User: How can a small helical binder cover a greasy patch on a protein while also satisfying the charged side chains around it? The target is a hemerythrin domain-containing protein from Brevundimonas.

Target sequence: MIQTHELSSQHALIMDQSRRLSGLVADVGSRGDAMVVRRLMEAIDGLLVQHLSIEDGHLYPALMKSGDPEMRDTAMSAFEDMGGLCAVWAHYRDHWTTDRILSDPRRFRTATDDIIGALSLRIAMEESVLYPAFDALQSGNRGTSAAA

Starting binder: DLSRMLKRFGRFFAKFIAKRFGLSKEEAEEIEKEMEDFLERSPGKSSFEAAEDFISLLKEVQDEFR

This is the structural model for those sequences.
């Protein structure tokens, strides 16, 4: 069972760490800096991969199978645009080793900025549109789940 | 590509708001245009800064129709 309030809590943690990453990459100059950045990327990876796996494997399919044609169309369009984010993140994580960060910090900053931008947009769309739509599908269950 | 994602999100959001609040086709097109104009006003910003500003615009638009 998916609870969107837990997914939203994960969003907050992910975005907090992503803003920290954005701040750190602006000033990467030493190997020590790059190693700290790598540790933060690994921490974000742990939060993000599990989170996106739940959404891509359960949340999006549920919306795409709903009886509401507009909800299905909305979810399919969003998934077409953003469903590849997990793979894009994995490539980014694997590509930007400590050595590569040090050898081309400008490209690293741009790549980091792009992936965090994409992530924040996915989160905003989920929070503003998809999570309310999913909660509406389970409105009866929410009443019974309040006793938990 | 961030630019492509922003444009599609803007159109998607405009449709959602239009349906949720019973807006006319013209009102929906105005929201979409406002979001496109926002993207053109933000040259030179980093991708993350542009995304954050765009998200702030979404919240303002949403509040206009409550």
């Amino acid at each position: 069972m998916i609870q969107t309030h837990e997914l939203s809590s994960q969003h907050a943690l992910i975005m907090d760490q992503s803003r920290r990453l954005s701040g750190l990459v602006a000033d990467v100059g030493s190997r020590g800096d790059a190693m700290v950045v790598r540790r933060l990327m690994e921490a974000i990876d742990g939060l993000l991969v599990q989170h996106l796996s739940i959404e891509d494997g359960h949340l999006y399919p549920a919306l795409m199978k709903s009886g509401d044609p507009e909800m299905r169309d909305t979810a399919m369009s969003a998934f077409e645009d953003m469903g590849g984010l997990c793979a894009v993140w994995a490539h980014y994580r694997d590509h930007w080793t400590t050595d590569r960060i040090l050898s081309d910090p400008r490209r690293f900053r741009t790549a980091t900025d792009d992936i965090i931008g994409a992530l924040s947009l996915r989160i905003a769309m989920e929070e503003s549109v998809l999570y309310p739509a999913f909660d509406a599908l389970q409105s009866g269950n929410r009443g019974t789940s309040a006793a938990a | 590509d961030l630019s492509r994602m922003l444009k599609r999100f803007g159109r998607f959001f405009a449709k959602f708001i239009a349906k949720r609040f019973g807006l006319s086709k013209e009102e929906a097109e105005e929201i979409e245009k406002e979001m496109e104009d926002f993207l053109e006003r933000s040259p030179g910003k980093s991708s993350f800064e542009a995304a954050e500003d765009f998200i702030s615009l979404l919240k303002e638009v949403q509040d206009e129709f409550r």

Reply: It needs nonpolar side chains that fit the patch and polar partners for the rim. Here the binder's first and third helices face the target's helices, with binder Leu2, Leu6, Phe9, Ala51 and Phe54 gathered around target Leu121, and target Asp81, Asp113 and Asp114 nearby. Every structure and every effect on binding here is computed, not measured.

Mutations are always in the binder. Residues numbered above 66 belong to the target, and lower numbers are the binder's unless I say otherwise.

User: Taking the starting binder as the reference, what do Phe9Tyr and Ser46Tyr do?

Reply: The design ranks worse. Phe9, in the first helix, lies against target Leu121, Ala124 and Met125, while loop residue Ser46 hydrogen-bonds to Asp113. The mutant has no reliable pose, so burying a hydroxyl or crowding the loop are only possible explanations.

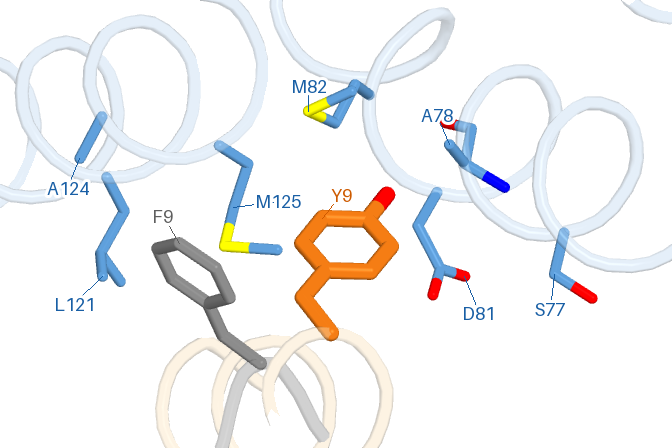
Phe9Tyr near target Leu121, Ala124 and Met125, with the old side chain gray, the new one orange and target residues blue. Dashes in these pictures mark polar contacts in a single prediction; the discussion ignores those that don't recur across predictions.

User: What about Leu2Phe with Met5Lys?

Reply: The modelled interface improves, making this the reference. Position 2 shifts from target Leu121 to Gly117, whose lack of a side chain may leave room for a ring. Lys5 gives up methionine's packing on Met82 and Ala118 and only grazes Asp81 and Leu121. Neither mutation can be credited alone.

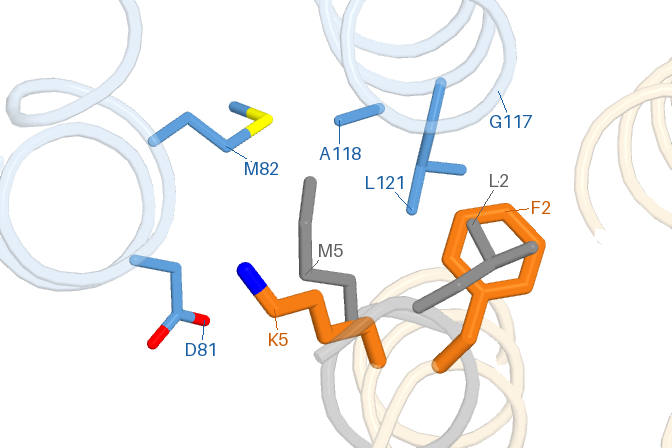
Leu2Phe and Met5Lys beside target Asp81, Met82, Gly117 and Leu121.

User: And Ser47Phe with Phe48Gln, where the third helix begins?

Reply: A weaker binder is expected. In the reference, Ser47 hydrogen-bonds to target Asp113 and Asp114, and Phe48 covers target Met15, Arg19, Ser22 and Ile116. The mutant's placement is uncertain, but phenylalanine at 47 cannot supply serine's side-chain hydrogen bond.

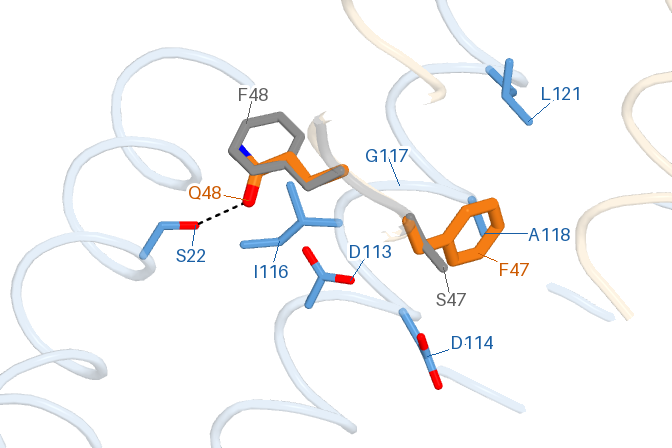
Ser47Phe and Phe48Gln near target Ser22, Asp113, Asp114 and Ile116.

User: How do Ser47Tyr and Phe48Met compare?

Reply: They also rank worse than the reference, again without a dependable pose. Both pairs put a ring beside the two aspartates, suggesting that bulk suits position 47 poorly, though both also remove Phe48.

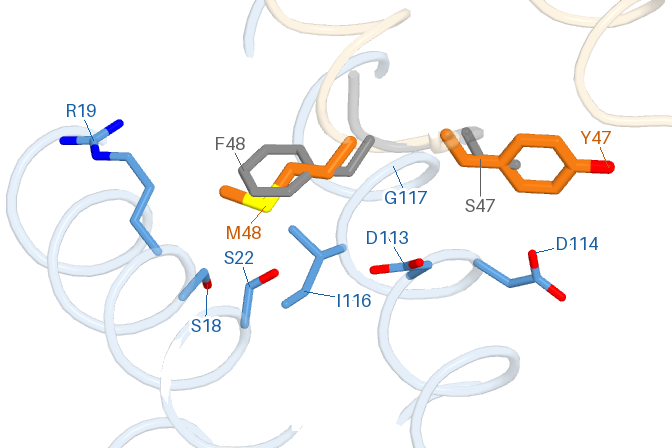
Ser47Tyr and Phe48Met near target Arg19, Asp113 and Asp114.

User: What happens with Lys19Arg and Phe48Asn?

Reply: The ranking hardly moves, and the reference stays. Arg19, in the first helix, keeps lysine's salt bridges to target Asp68 and Glu70. Asn48 loses much of the ring's packing but touches Ile116 and retains the backbone hydrogen bond to Asp113, so the ring appears dispensable here.

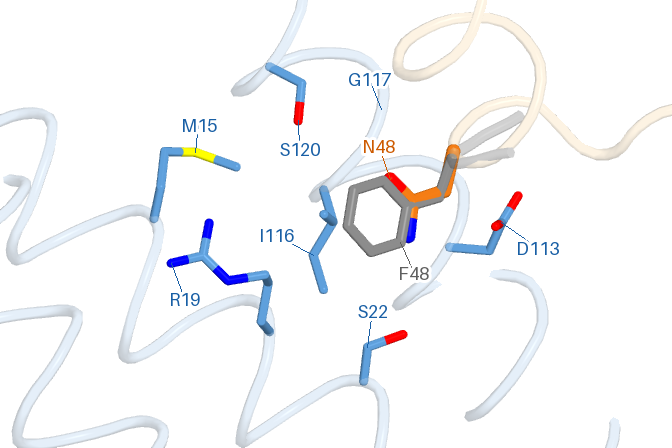
Phe48Asn beside target Met15, Asp113 and Ile116.

User: Phe12Leu, Ser46Lys and Phe48Arg?

Reply: The modelled interface is about as good, so none is kept. Leu12 preserves the first helix's packing on target Ser77 and Met125 and adds Thr74. Lys46 loses the hydrogen bond to Asp113, while Arg48 forms a salt bridge there and hydrogen-bonds to target Ser22, perhaps compensating.

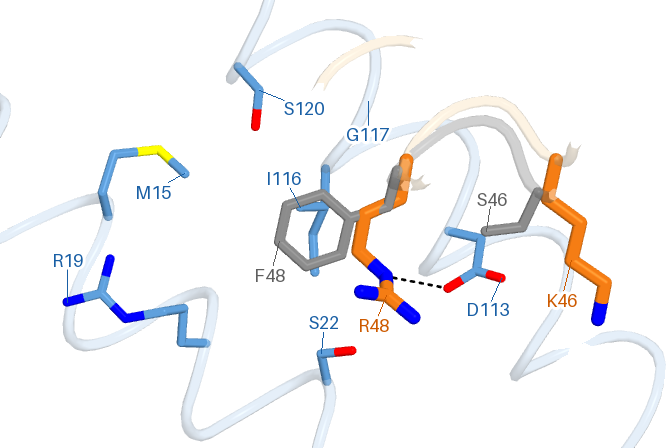
Ser46Lys and Phe48Arg near target Ser22, Asp113 and Ile116.

User: What of Arg8Ile, Glu52Asp and Leu58Val?

Reply: This step ranks level with the reference, which remains. Ile8 still touches target Asp81 but cannot form a salt bridge, the shorter Asp52 loses its bridge to target Arg19, and Val58 brushes Ser128 instead of Ala124. The bridge from binder Lys19 to Glu70 also goes. These ion pairs may contribute little overall.

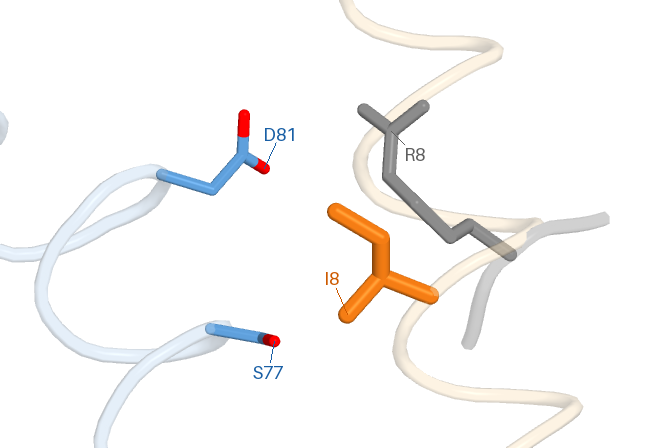
Arg8Ile beside target Ser77 and Asp81.

User: And Phe13Gln with Lys19Arg?

Reply: This is expected to be a stronger binder and becomes the reference. Gln13 largely gives up the ring's packing on target Ser128 and Val129, and binder Arg19 rests on Glu70 without either salt bridge. Those losses don't explain the gain, but Phe2 and Lys5 now reach Ala118, suggesting that the first helix settles differently.

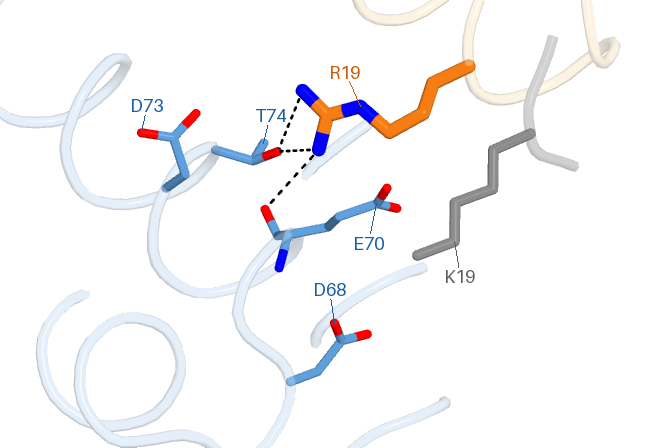
Lys19Arg near target Asp68 and Glu70.

User: What follows from Leu6Lys, Phe12Asp and Phe48Tyr?

Reply: The design ranks far worse, and its pose is unreliable. Leu6 normally meets target Leu121, Phe12 meets Thr74, Ser77 and Met125, and Phe48 lies by Ile116. Burying two charges is probably costly, though the tyrosine's share is unknown.

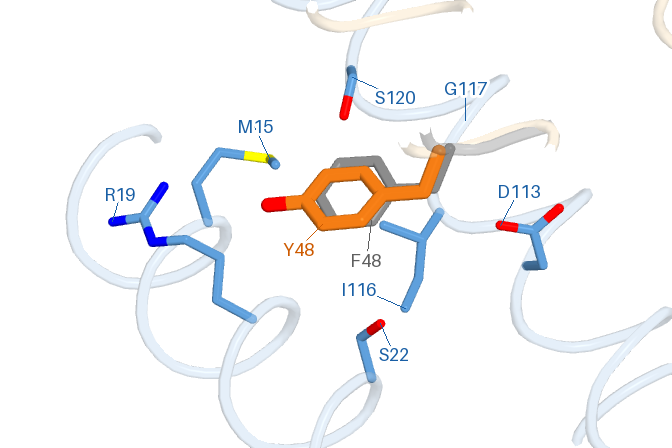
Phe48Tyr near target Met15, Ser22 and Ile116.

User: Lys5Leu and Phe9Leu?

Reply: The modelled interface deteriorates sharply, leaving no trustworthy pose. In the reference, Lys5 touches target Ala118 and Leu121, and Phe9 touches Leu121 and Met125. Leucine may fill the ring's space poorly, so being nonpolar may not be enough.

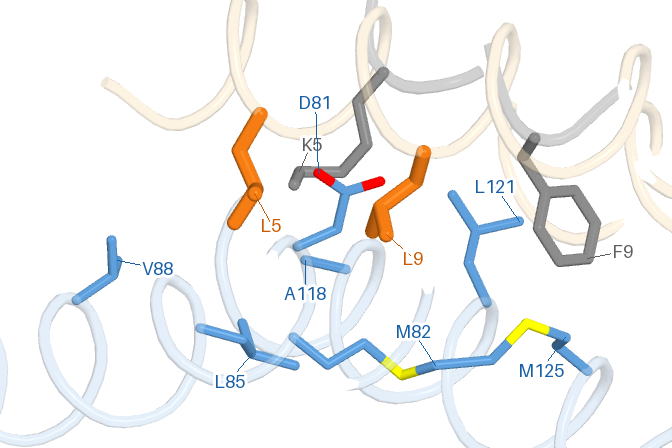
Lys5Leu and Phe9Leu near target Asp81, Ala118, Leu121 and Met125.

User: How about Ser3Leu and Phe12Leu?

Reply: The pair ranks better and is carried forward. Position 3 has no lasting target contact either way, though leucine generally favors a helix. Leu12 keeps Ser77 and Met125 but releases Thr74, and binder Lys15 gains a salt bridge to Asp73. The smaller side chain may let this stretch sit closer.

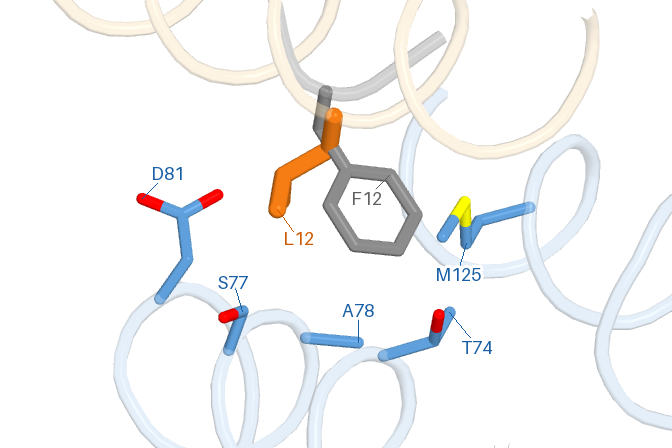
Phe12Leu beside target Thr74, Ser77 and Met125.

User: What do Arg20Lys, Lys45Met and Ser47Asn give?

Reply: A much weaker binder is expected. Lys20 loses a glancing contact with target Ser128, and loop position 45 stays off the target. Asn47 keeps the hydrogen bonds to Asp113 and Asp114 but stops packing on Asp114. Elsewhere, Phe2 and Lys5 leave Ala118, and Lys5 leaves Leu121, which may matter more.

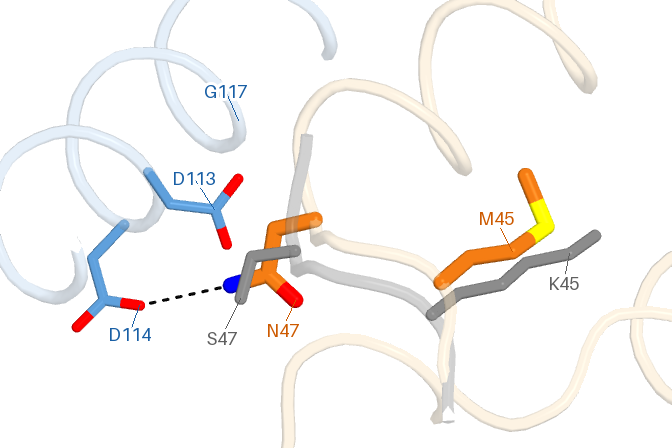
Lys45Met and Ser47Asn near target Asp113 and Asp114.

User: And Arg20Lys with Ile31Val?

Reply: The ranking is essentially unchanged, as is the reference. Only the faint touch on target Ser128 disappears, and position 31, in the second helix, is away from the interface. Arg20Lys alone therefore seems unlikely to explain the previous drop.

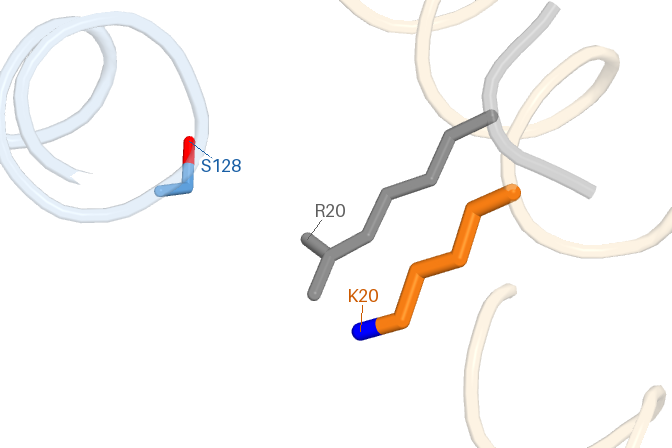
Arg20Lys near target Ser128.

User: Glu27Asp, Ile55Gly and Leu58Asn?

Reply: Together they rank far worse, with no convincing pose. Of the original residues, only Ile55 steadily contacts the target, at Ser120, Leu121 and Ala124. All three replacements are poorer helix formers, so the binder's own structure may suffer.

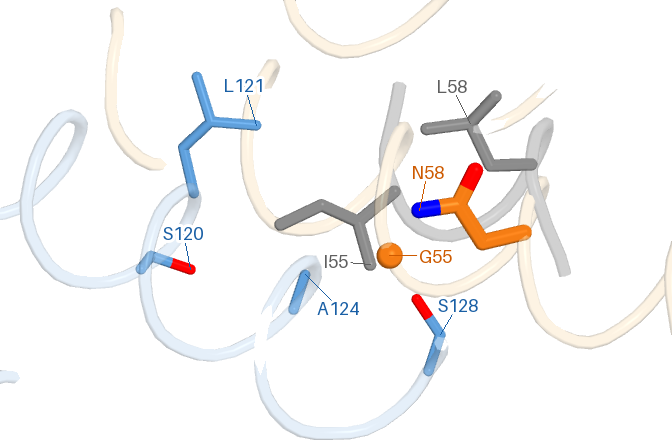
Ile55Gly and Leu58Asn near target Ser120, Leu121, Ala124 and Ser128.

User: What about Ser46Gly, Ser47Asn and Leu58Asn?

Reply: The modelled interface deteriorates greatly. Gly46 loses the hydrogen bond to target Asp113, Asn47 keeps its bonds to both aspartates, and Asn58 just skims Ser128. Again Phe2 and Lys5 lose Ala118, and Lys5 loses Leu121. Each mutation could contribute.

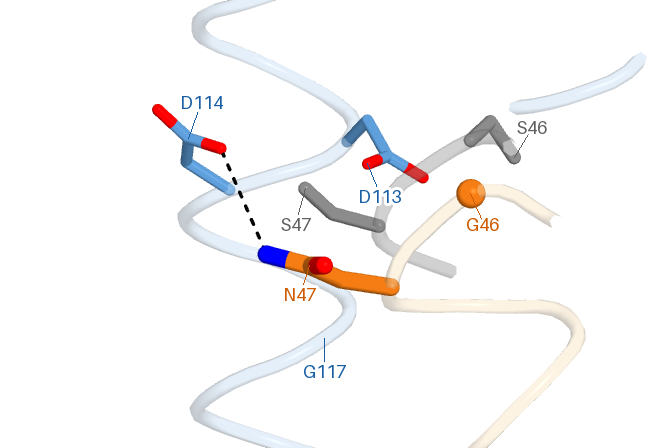
Ser46Gly and Ser47Asn near target Asp113 and Asp114.

User: And Asp1Ser, Arg4Glu and Ser46Gly?

Reply: This design is expected to be a stronger binder and takes over as the reference. Positions 1 and 4 make no steady target contact, and Gly46 again gives up the bond to Asp113, so the contacts don't account for the gain. That bond appears optional.

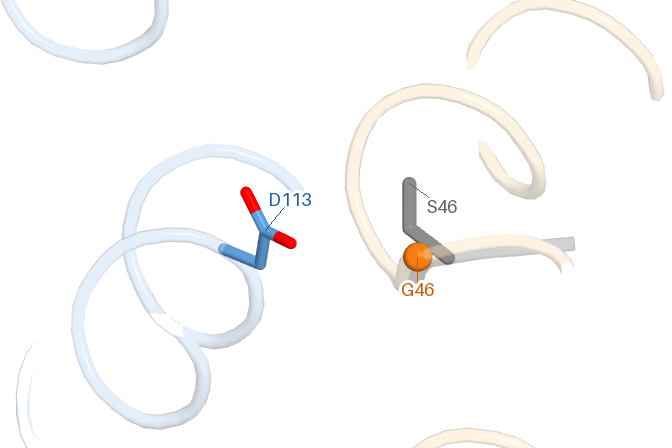
Ser46Gly beside target Asp113.

User: What do Lys5Glu and Phe16Met do?

Reply: They rank much worse. Met16 keeps the ring's contact with target Val129, but Glu5 loses Ala118 and Leu121, and Leu12 slips off Ala78. Repulsion between Glu5 and nearby Asp81 is a plausible cause, although the methionine is not tested alone.

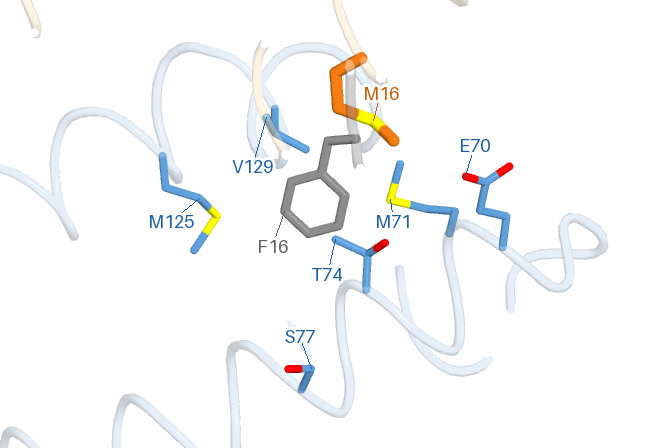
Phe16Met near target Met125 and Val129.

User: Gln13Val, Ser47Asn and Ile55Gly?

Reply: The modelled interface improves, and this becomes the reference. Val13 adds target Val129 to its contact with Met125, and Asn47 hydrogen-bonds to both aspartates. Gly55 abandons nearly all its packing on Ser120, Leu121 and Ala124. Meanwhile Lys5 trades Ala118 for Asp81, and Phe9 gains Ala78 and Asp81, although Leu12 loses Ala78. Removing bulk may let the binder reseat. Asn47 and Gly55 both appear in much poorer designs, so their effects probably depend on context.

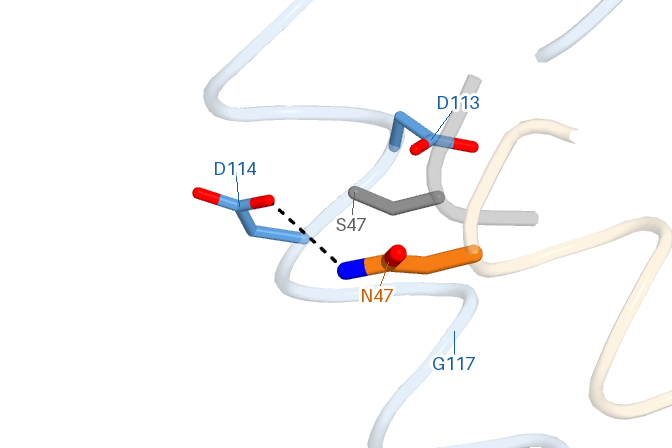
Ser47Asn beside target Asp113 and Asp114.

User: And Arg20Lys with Glu34Arg?

Reply: The design ranks about the same, so neither is kept. Lys20 gains a marginal contact with target Pro132, position 34 stays clear of the target, and Leu12 loses Thr74. These shifts seem too small to matter.

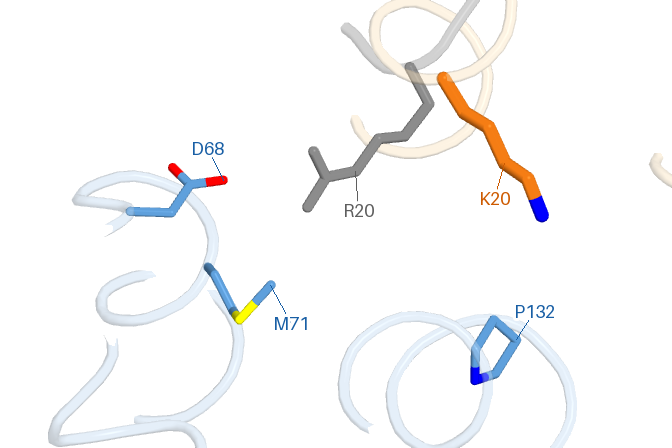
Arg20Lys near target Pro132.

User: Which design is best overall, and what does this target want?

Reply: The reference made by Gln13Val, Ser47Asn and Ile55Gly ranks far better than the start, and its interface is predicted with confidence.

Final binder: SFLEKLKRFGRLVAKFIARRFGLSKEEAEEIEKEMEDFLERSPGKGNFEAAEDFGSLLKEVQDEFR

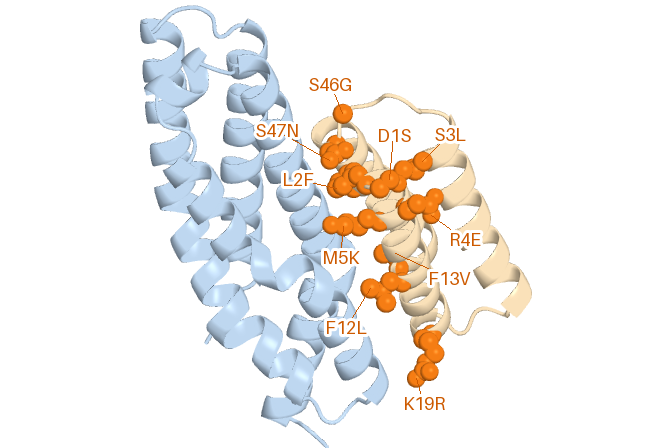
The final complex, with the target pale blue, the binder pale orange and side chains that differ from the start as orange spheres.

The predictions favor a nonpolar center, with binder Phe2, Leu6, Phe9, Ala51 and Phe54 around target Leu121, and Leu12, Val13 and Phe16 continuing along Thr74, Met125 and Val129. At the rim they favor Lys5 beside target Asp81, binder Arg19 beside Glu70, and serine or asparagine at 47 bonding to Asp113 and Asp114. Phe48 covers target Met15 and Ile116, though asparagine or arginine there appears tolerable.

They discourage replacing Phe9, placing charges at 6 and 12, and using leucine or glutamate at 5, a ring at 47 or asparagine at 58. Because every step combines mutations, these are inferences about combinations, and no single substitution has a proven effect.